The target is a bacterial N6 adenine-specific DNA methyltransferase N-terminal domain-containing protein: MFEQTFKNIDGILHKDAGCSSELDYVEQTSWVLFLKYLDDLEKDKQAKADLSGKPYTPIISKEYKWEKWAAPKTKEGKLDHHKALNGDDLKDFVDLKLVPYLKKFKTSAESPDTIEYKIGEIFSELK

The starting design is a 67-residue minibinder: SRAARAMKRAGERALRFVYKLRGEPLSEAELEEMIADLHPALSREGNVAVPYEEFRAYMRSVARRLQ

Predicted structure:
């Protein structure tokens, strides 16, 4: 499931092979894997809060969640091919919306010790 | 091979980001789960596959260095 989603993203975002392509692959793959980890973490936090009857404030806003751009799902929980971005649309979303959104966490965070600042720091290294 | 090294480096860098975010090590169970997820995700068409045990050993060595 994650394998298939990752292969789709990799096929759309990956550049042609080469020495610089190898470094671009490592960099791109690293943050994609990291965002998946973050999505799983937030799902865990949300589930625990629900069981305890407590509110949970997501780190990643609704518009940028993993299942909005990486793996949109049908109501049945399967990958929604009708909602999936095509190659150019996915590249545009990542380049023009997602990455700039994540970079802003560094400037909007309350302190360097916050999760938000650390996310912003990670994505500031990309460019 | 170059593809195998890139695979390991991508996994290592992802783990460095995770540890940066957490500020503490993953538990043994969390680390095993992450390794089991990462290995198939990094094996894509056209890449030389890294055997699971080789990848696992590499990722566990990275985790020790990050502690």
């Amino acid at each position: 499931m994650f394998e298939q989603t990752f292969k789709n993203i990799d096929g759309i975002l990956h550049k042609d092979a080469g020495c610089s392509s190898e470094l671009d692959y490592v960099e791109q793959t690293s943050w994609v894997l990291f965002l998946k980890y973050l999505d799983d973490l937030e799902k865990d936090k949300q589930a625990k809060a629900d069981l305890s009857g407590k509110p949970y404030t997501p780190i990643i806003s609704k518009e940028y969640k993993w299942e909005k751009w990486a793996a949109p799902k049908t109501k049945e929980g399967k990958l929604d091919h009708h909602k999936a971005l095509n190659g150019d649309d996915l590249k545009d979303f990542v380049d023009l919306k997602l990455v700039p959104y994540l970079k802003k966490f560094k400037t909007s965070a309350e302190s360097p010790d916050t999760i938000e600042y650390k996310i912003g720091e990670i994505f500031s290294e990309l460019k | 091979s170059r593809a195998a090294r890139a695979m390991k480096r991508a996994g290592e860098r992802a783990l460095r980001f995770v540890y940066k975010l957490r500020g503490e090590p993953l538990s043994e169970a969390e680390l095993e789960e992450m390794i089991a997820d990462l290995h198939p995700a990094l094996s894509r068409e056209g890449n030389v596959a890294v055997p699971y045990e080789e990848f696992r050993a590499y990722m566990r060595s990275v985790a020790r260095r990050l502690q």

The site is mostly helical. Target residues F2, F6, L33, F34, Y37 and I122 offer hydrophobic surface, as do Y25 and V26, while E3, D10, E22, E27 and E121 add negative charge. The binder meets them with its first two helices.

Every structure and every effect on binding described here is computed, not measured. Each round makes one replacement in the baseline, the best design so far.

## Round 1: A6Q

What does glutamine do in place of a small alanine early in helix 1? A6Q is expected to help, and it enters the baseline. Like the alanine, Q6 rests against target E22 and Y25, while binder R13 makes added contact with target E27. The longer side chain may cover the same surface more fully.

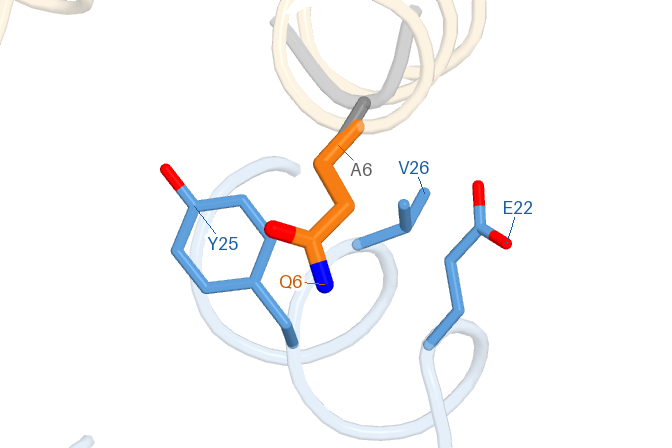
A6Q, with the old side chain in gray, the new one in orange, and target E22, Y25 and V26 in blue. Dashes in these pictures mark polar contacts in a single prediction; the discussion ignores those that don't recur across predictions.

## Round 2: P40R

Does a positive charge at position 40 in helix 2 matter? P40R is predicted to be tolerated without benefit, so proline stays. Arginine keeps the contact with target E3 and adds a salt bridge to it. Such pairs compete with water, which may explain why nothing is gained.

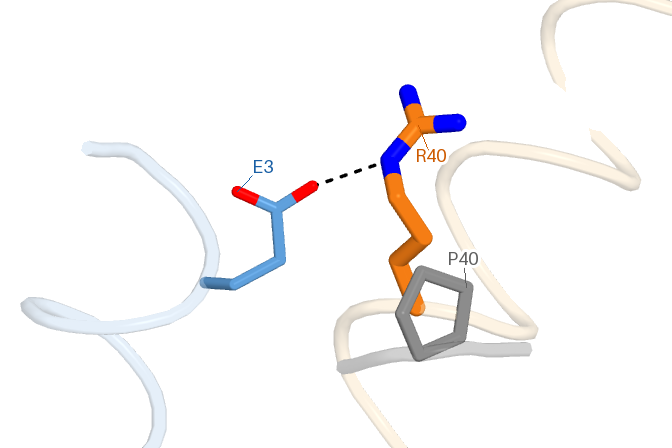
P40R beside target E3.

## Round 3: G46F

What happens when a glycine in helix 2 becomes phenylalanine? The G46F variant is expected to be a stronger binder and becomes the baseline. Glycine has no lasting contact with the target, whereas the ring lies against Y25, V26 and T29, probably shielding nonpolar surface from water.

Neighbours adjust too. Binder Q6 trades target Y25 for V26, binder R9 leaves V26, and binder E45 now meets target F6 and sits near D10.

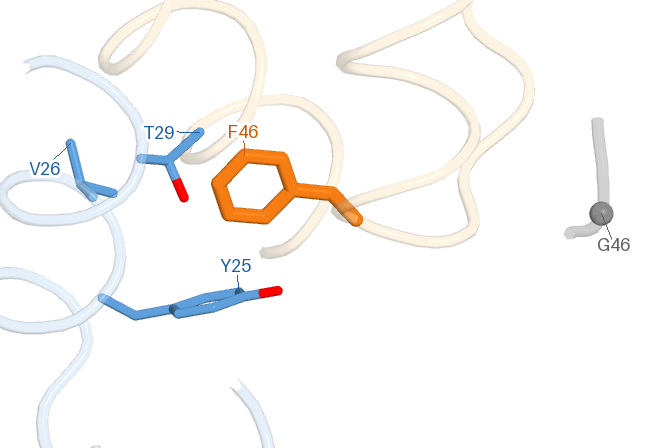
G46F with target Y25, V26 and T29, the old binder overlaid on the new pose.

## Round 4: E45L

Can leucine stand in for the glutamate next door? E45L is predicted to be severely damaging and is dropped. Binder E45 touches target F6 and Y25, and hydrogen bonds to Y25 through both side chain and backbone. Leucine touches F6 and D10 and keeps only the backbone bond. Losing the side chain's hold on Y25 seems to outweigh any relief from the like charge of target D10.

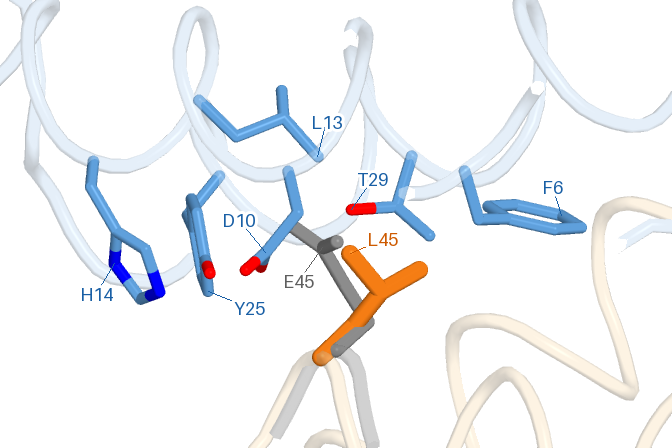
E45L among target F6, D10, L13, H14, Y25 and T29.

## Round 5: E45F

How does an aromatic ring fare at the same position? E45F is expected to hurt, so glutamate remains. Phenylalanine contacts only target F6, and the hydrogen bonds to target Y25 disappear. Hydrophobic bulk appears to be a poor substitute for that polar link.

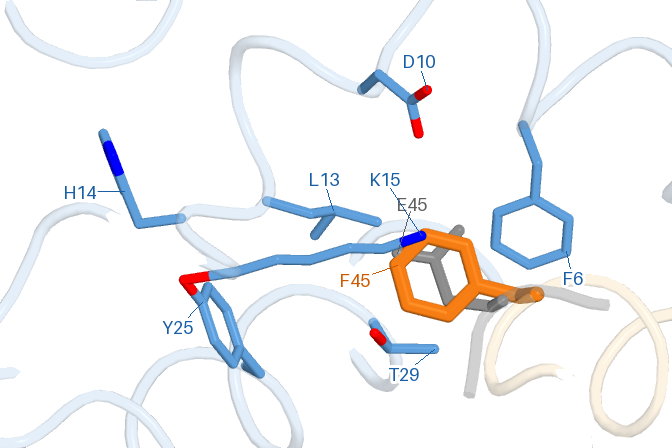
E45F among target F6, D10, L13, H14, K15, Y25 and T29.

## Round 6: D37V

What if an aspartate in helix 2 becomes valine? The D37V variant is expected to be a weaker binder and is set aside. Both residues touch target F2, and binder Q6 even gains a hydrogen bond to target E22, so the contacts do not explain the result. One possibility is that valine, branched close to the backbone, fits this helical position poorly.

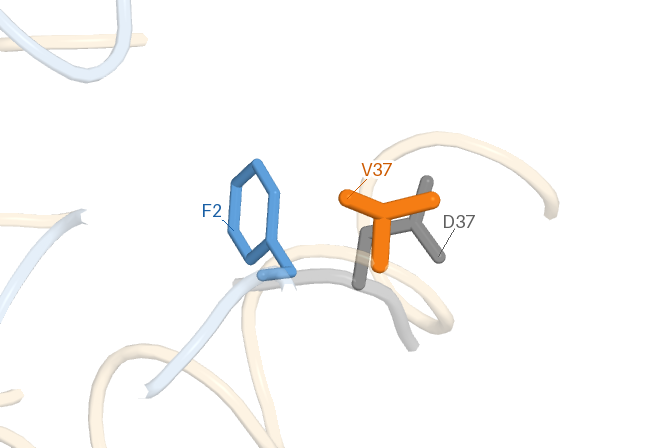
D37V beside target F2.

## Round 7: F46Y

Does adding a hydroxyl to the ring at 46 change anything? F46Y is predicted to be damaging, and the baseline keeps phenylalanine. Tyrosine stays against target Y25 and T29 and hydrogen bonds to T29, but loses contact with V26. The new bond may not repay the cost of taking a hydroxyl out of water.

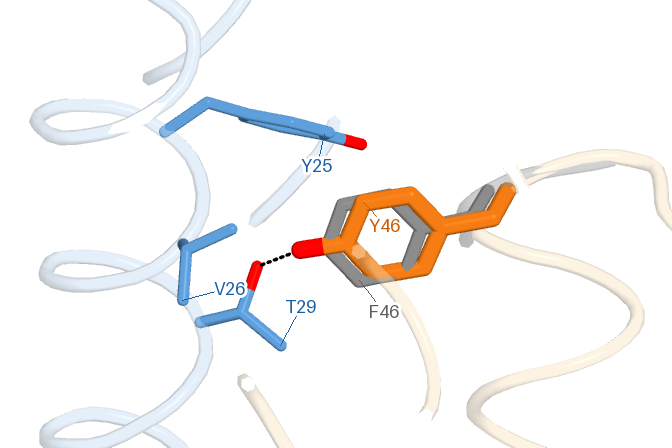
F46Y with target Y25, V26 and T29.

## Round 8: A14F

Is there room for a large side chain midway along helix 1? A14F is predicted to be advantageous and is carried forward. Alanine reaches only target L33, while phenylalanine spans F2, L33, F34 and Y37. It probably fills a hydrophobic hollow that a methyl group leaves open. Elsewhere, binder R9 regains target V26 and binder R13 loses target S30.

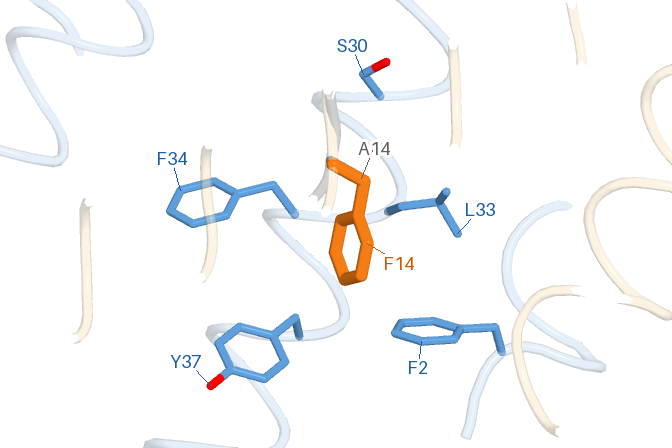
A14F among target F2, S30, L33, F34 and Y37.

## Round 9: E45Y

Would tyrosine, both aromatic and polar, suit position 45? E45Y is expected to hurt and is not kept. The ring touches target F6, D10 and T29 but gives up all of glutamate's interactions with Y25. A new salt bridge from binder R9 to target E22 apparently cannot compensate. As with leucine and phenylalanine, the missing side-chain bond to Y25 is a likely cause.

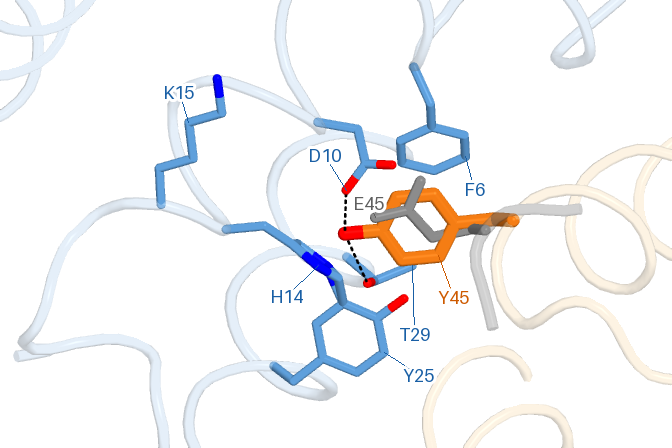
E45Y among target F6, D10, H14, K15, Y25 and T29.

## Round 10: R22Q

What comes of removing a charge late in helix 1? R22Q is predicted to be neutral, leaving the baseline unchanged. Arginine only grazes target Y37, and glutamine forms a hydrogen bond with it. That bond may be worth little more than the bonds to water it replaces.

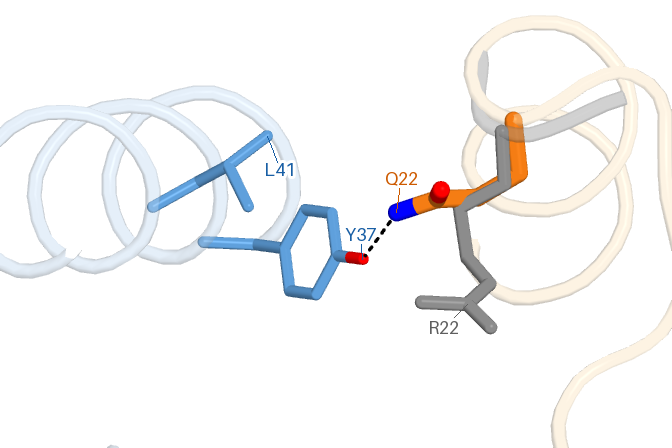
R22Q near target Y37 and L41.

## Round 11: A10H

Can position 10 in helix 1 take a histidine? A10H is predicted to be tolerated, with no gain, and alanine stays. Histidine preserves alanine's contacts with target T29 and S30, reaches E27, and adds hydrogen bonds to S30 and the V26 backbone. Binder R9 and R13 also find new partners, but Q6 loses target E22 and V26, and R9 loses V26. The gains and losses plausibly cancel.

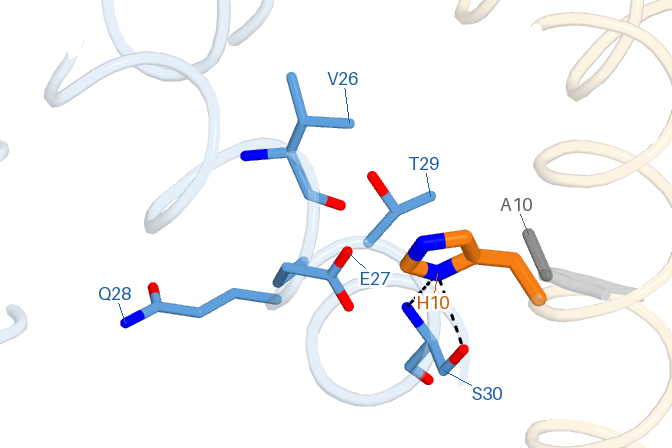
A10H alongside target V26, E27, Q28, T29 and S30.

## Round 12: R13A

How much does the arginine one turn further along contribute? R13A is expected to make little difference and is not adopted. The salt bridge to target E27 disappears, leaving alanine in faint contact with target S30. This suggests that the charge pair carries little of the interface.

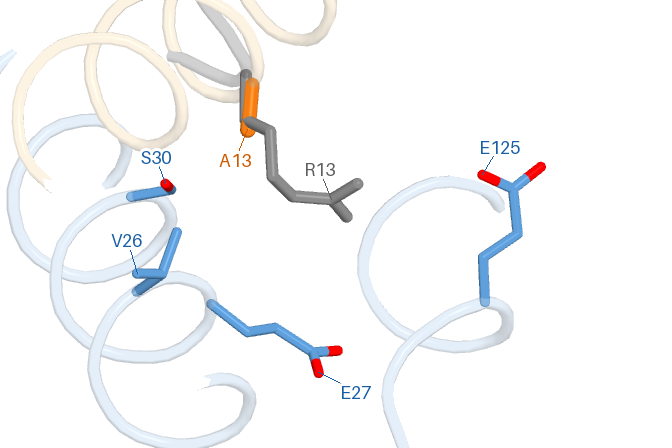
R13A near target V26, E27, S30 and E125.

## Round 13: F14N

What about a smaller, polar residue at 14? The F14N variant is expected to be a weaker binder, so phenylalanine stays. Asparagine hydrogen bonds to the backbone of target S30 but abandons F2, L33, F34 and Y37. In helix 2, binder M34 also loses target Y37, and binder D37 loses target M1 and F2. The ring may therefore help seat both helices.

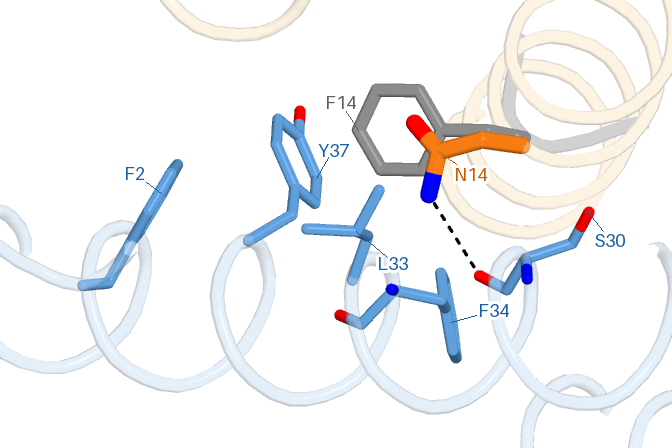
F14N among target F2, S30, L33, F34 and Y37.

## Round 14: R13H

Does histidine behave differently from alanine at 13? R13H is also predicted to be tolerated, and the baseline holds. Histidine gives up the salt bridge to target E27 and only brushes V26 and S30, again implying that the bridge is dispensable.

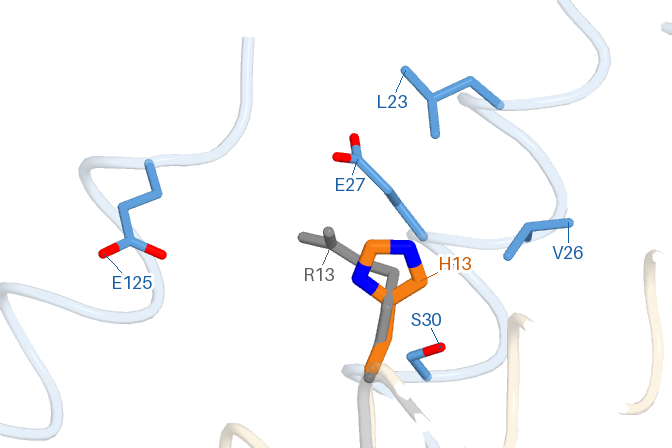
R13H near target L23, V26, E27, S30 and E125.

## Round 15: D37A

What does trimming position 37 to alanine do? D37A is expected to neither help nor hurt, so aspartate remains. Alanine keeps contact with target F2 and loses M1. The charge seems unnecessary, which points to shape as valine's problem, although valine is tested on an earlier baseline.

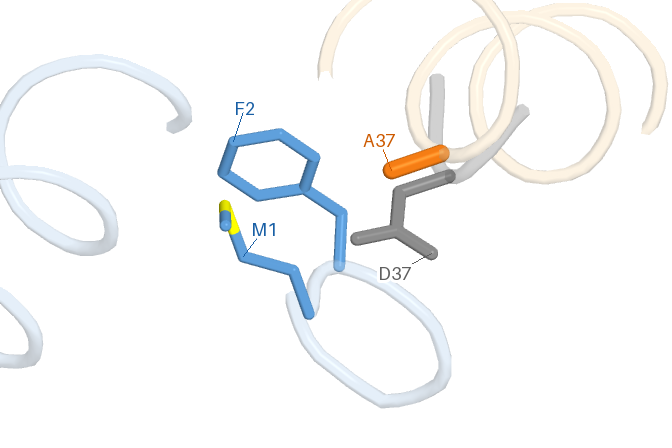
D37A beside target M1 and F2.

## Round 16: L38I

Does side-chain branching matter at position 38 in helix 2? L38I is predicted to be tolerated but no better, and leucine is retained. Both isomers nestle against target F2 and L33, so either seems to supply the needed hydrophobic surface, despite some shifting of contacts elsewhere.

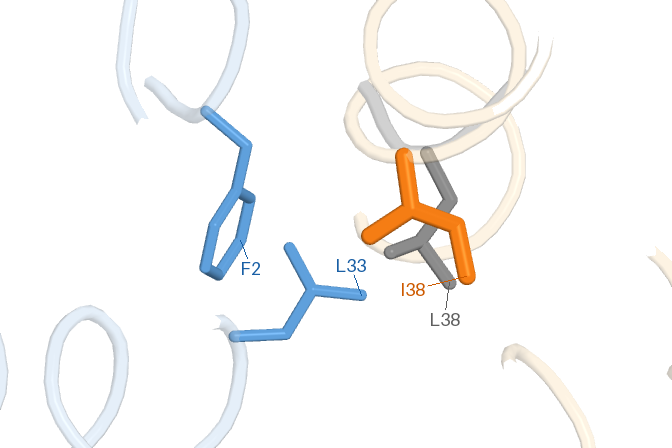
L38I with target F2 and L33.

## What this target wants

The best design overall is: SRAARQMKRAGERFLRFVYKLRGEPLSEAELEEMIADLHPALSREFNVAVPYEEFRAYMRSVARRLQ

It carries A6Q/A14F/G46F and is expected to be a much stronger binder than the start, with a confidently modelled interface.

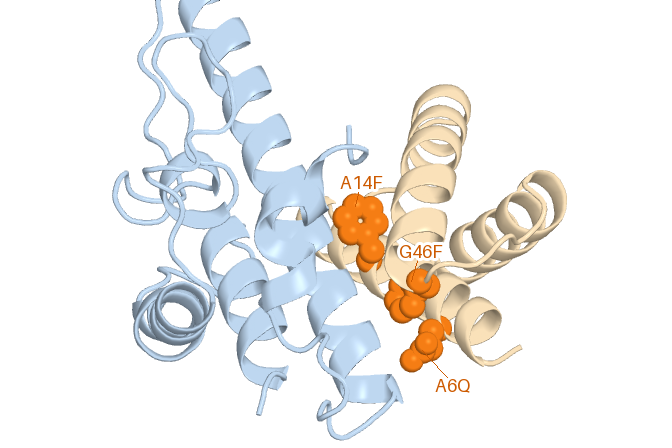
The final complex, with the target in pale blue, the binder in pale orange, and side chains that differ from the start as orange spheres.

The predictions favor phenylalanine at binder position 14, among target F2, L33, F34 and Y37, and again at 46, against target Y25 and T29. They prefer glutamine to alanine at 6, beside target E22 and V26. At 45 they favor glutamate, hydrogen bonded to target Y25, despite the nearby target D10. Leucine or isoleucine serves at 38. Binder F17, V18, L21 and L42 extend the hydrophobic face and K20 pairs with target E121, though no round tests them.

The replacements to avoid, by these predictions, are leucine or the aromatics tried at 45, asparagine at 14, tyrosine at 46 and valine at 37. Binder positions 10, 13, 22 and 40 look more forgiving: adding or removing polar contacts there leaves predicted binding about the same.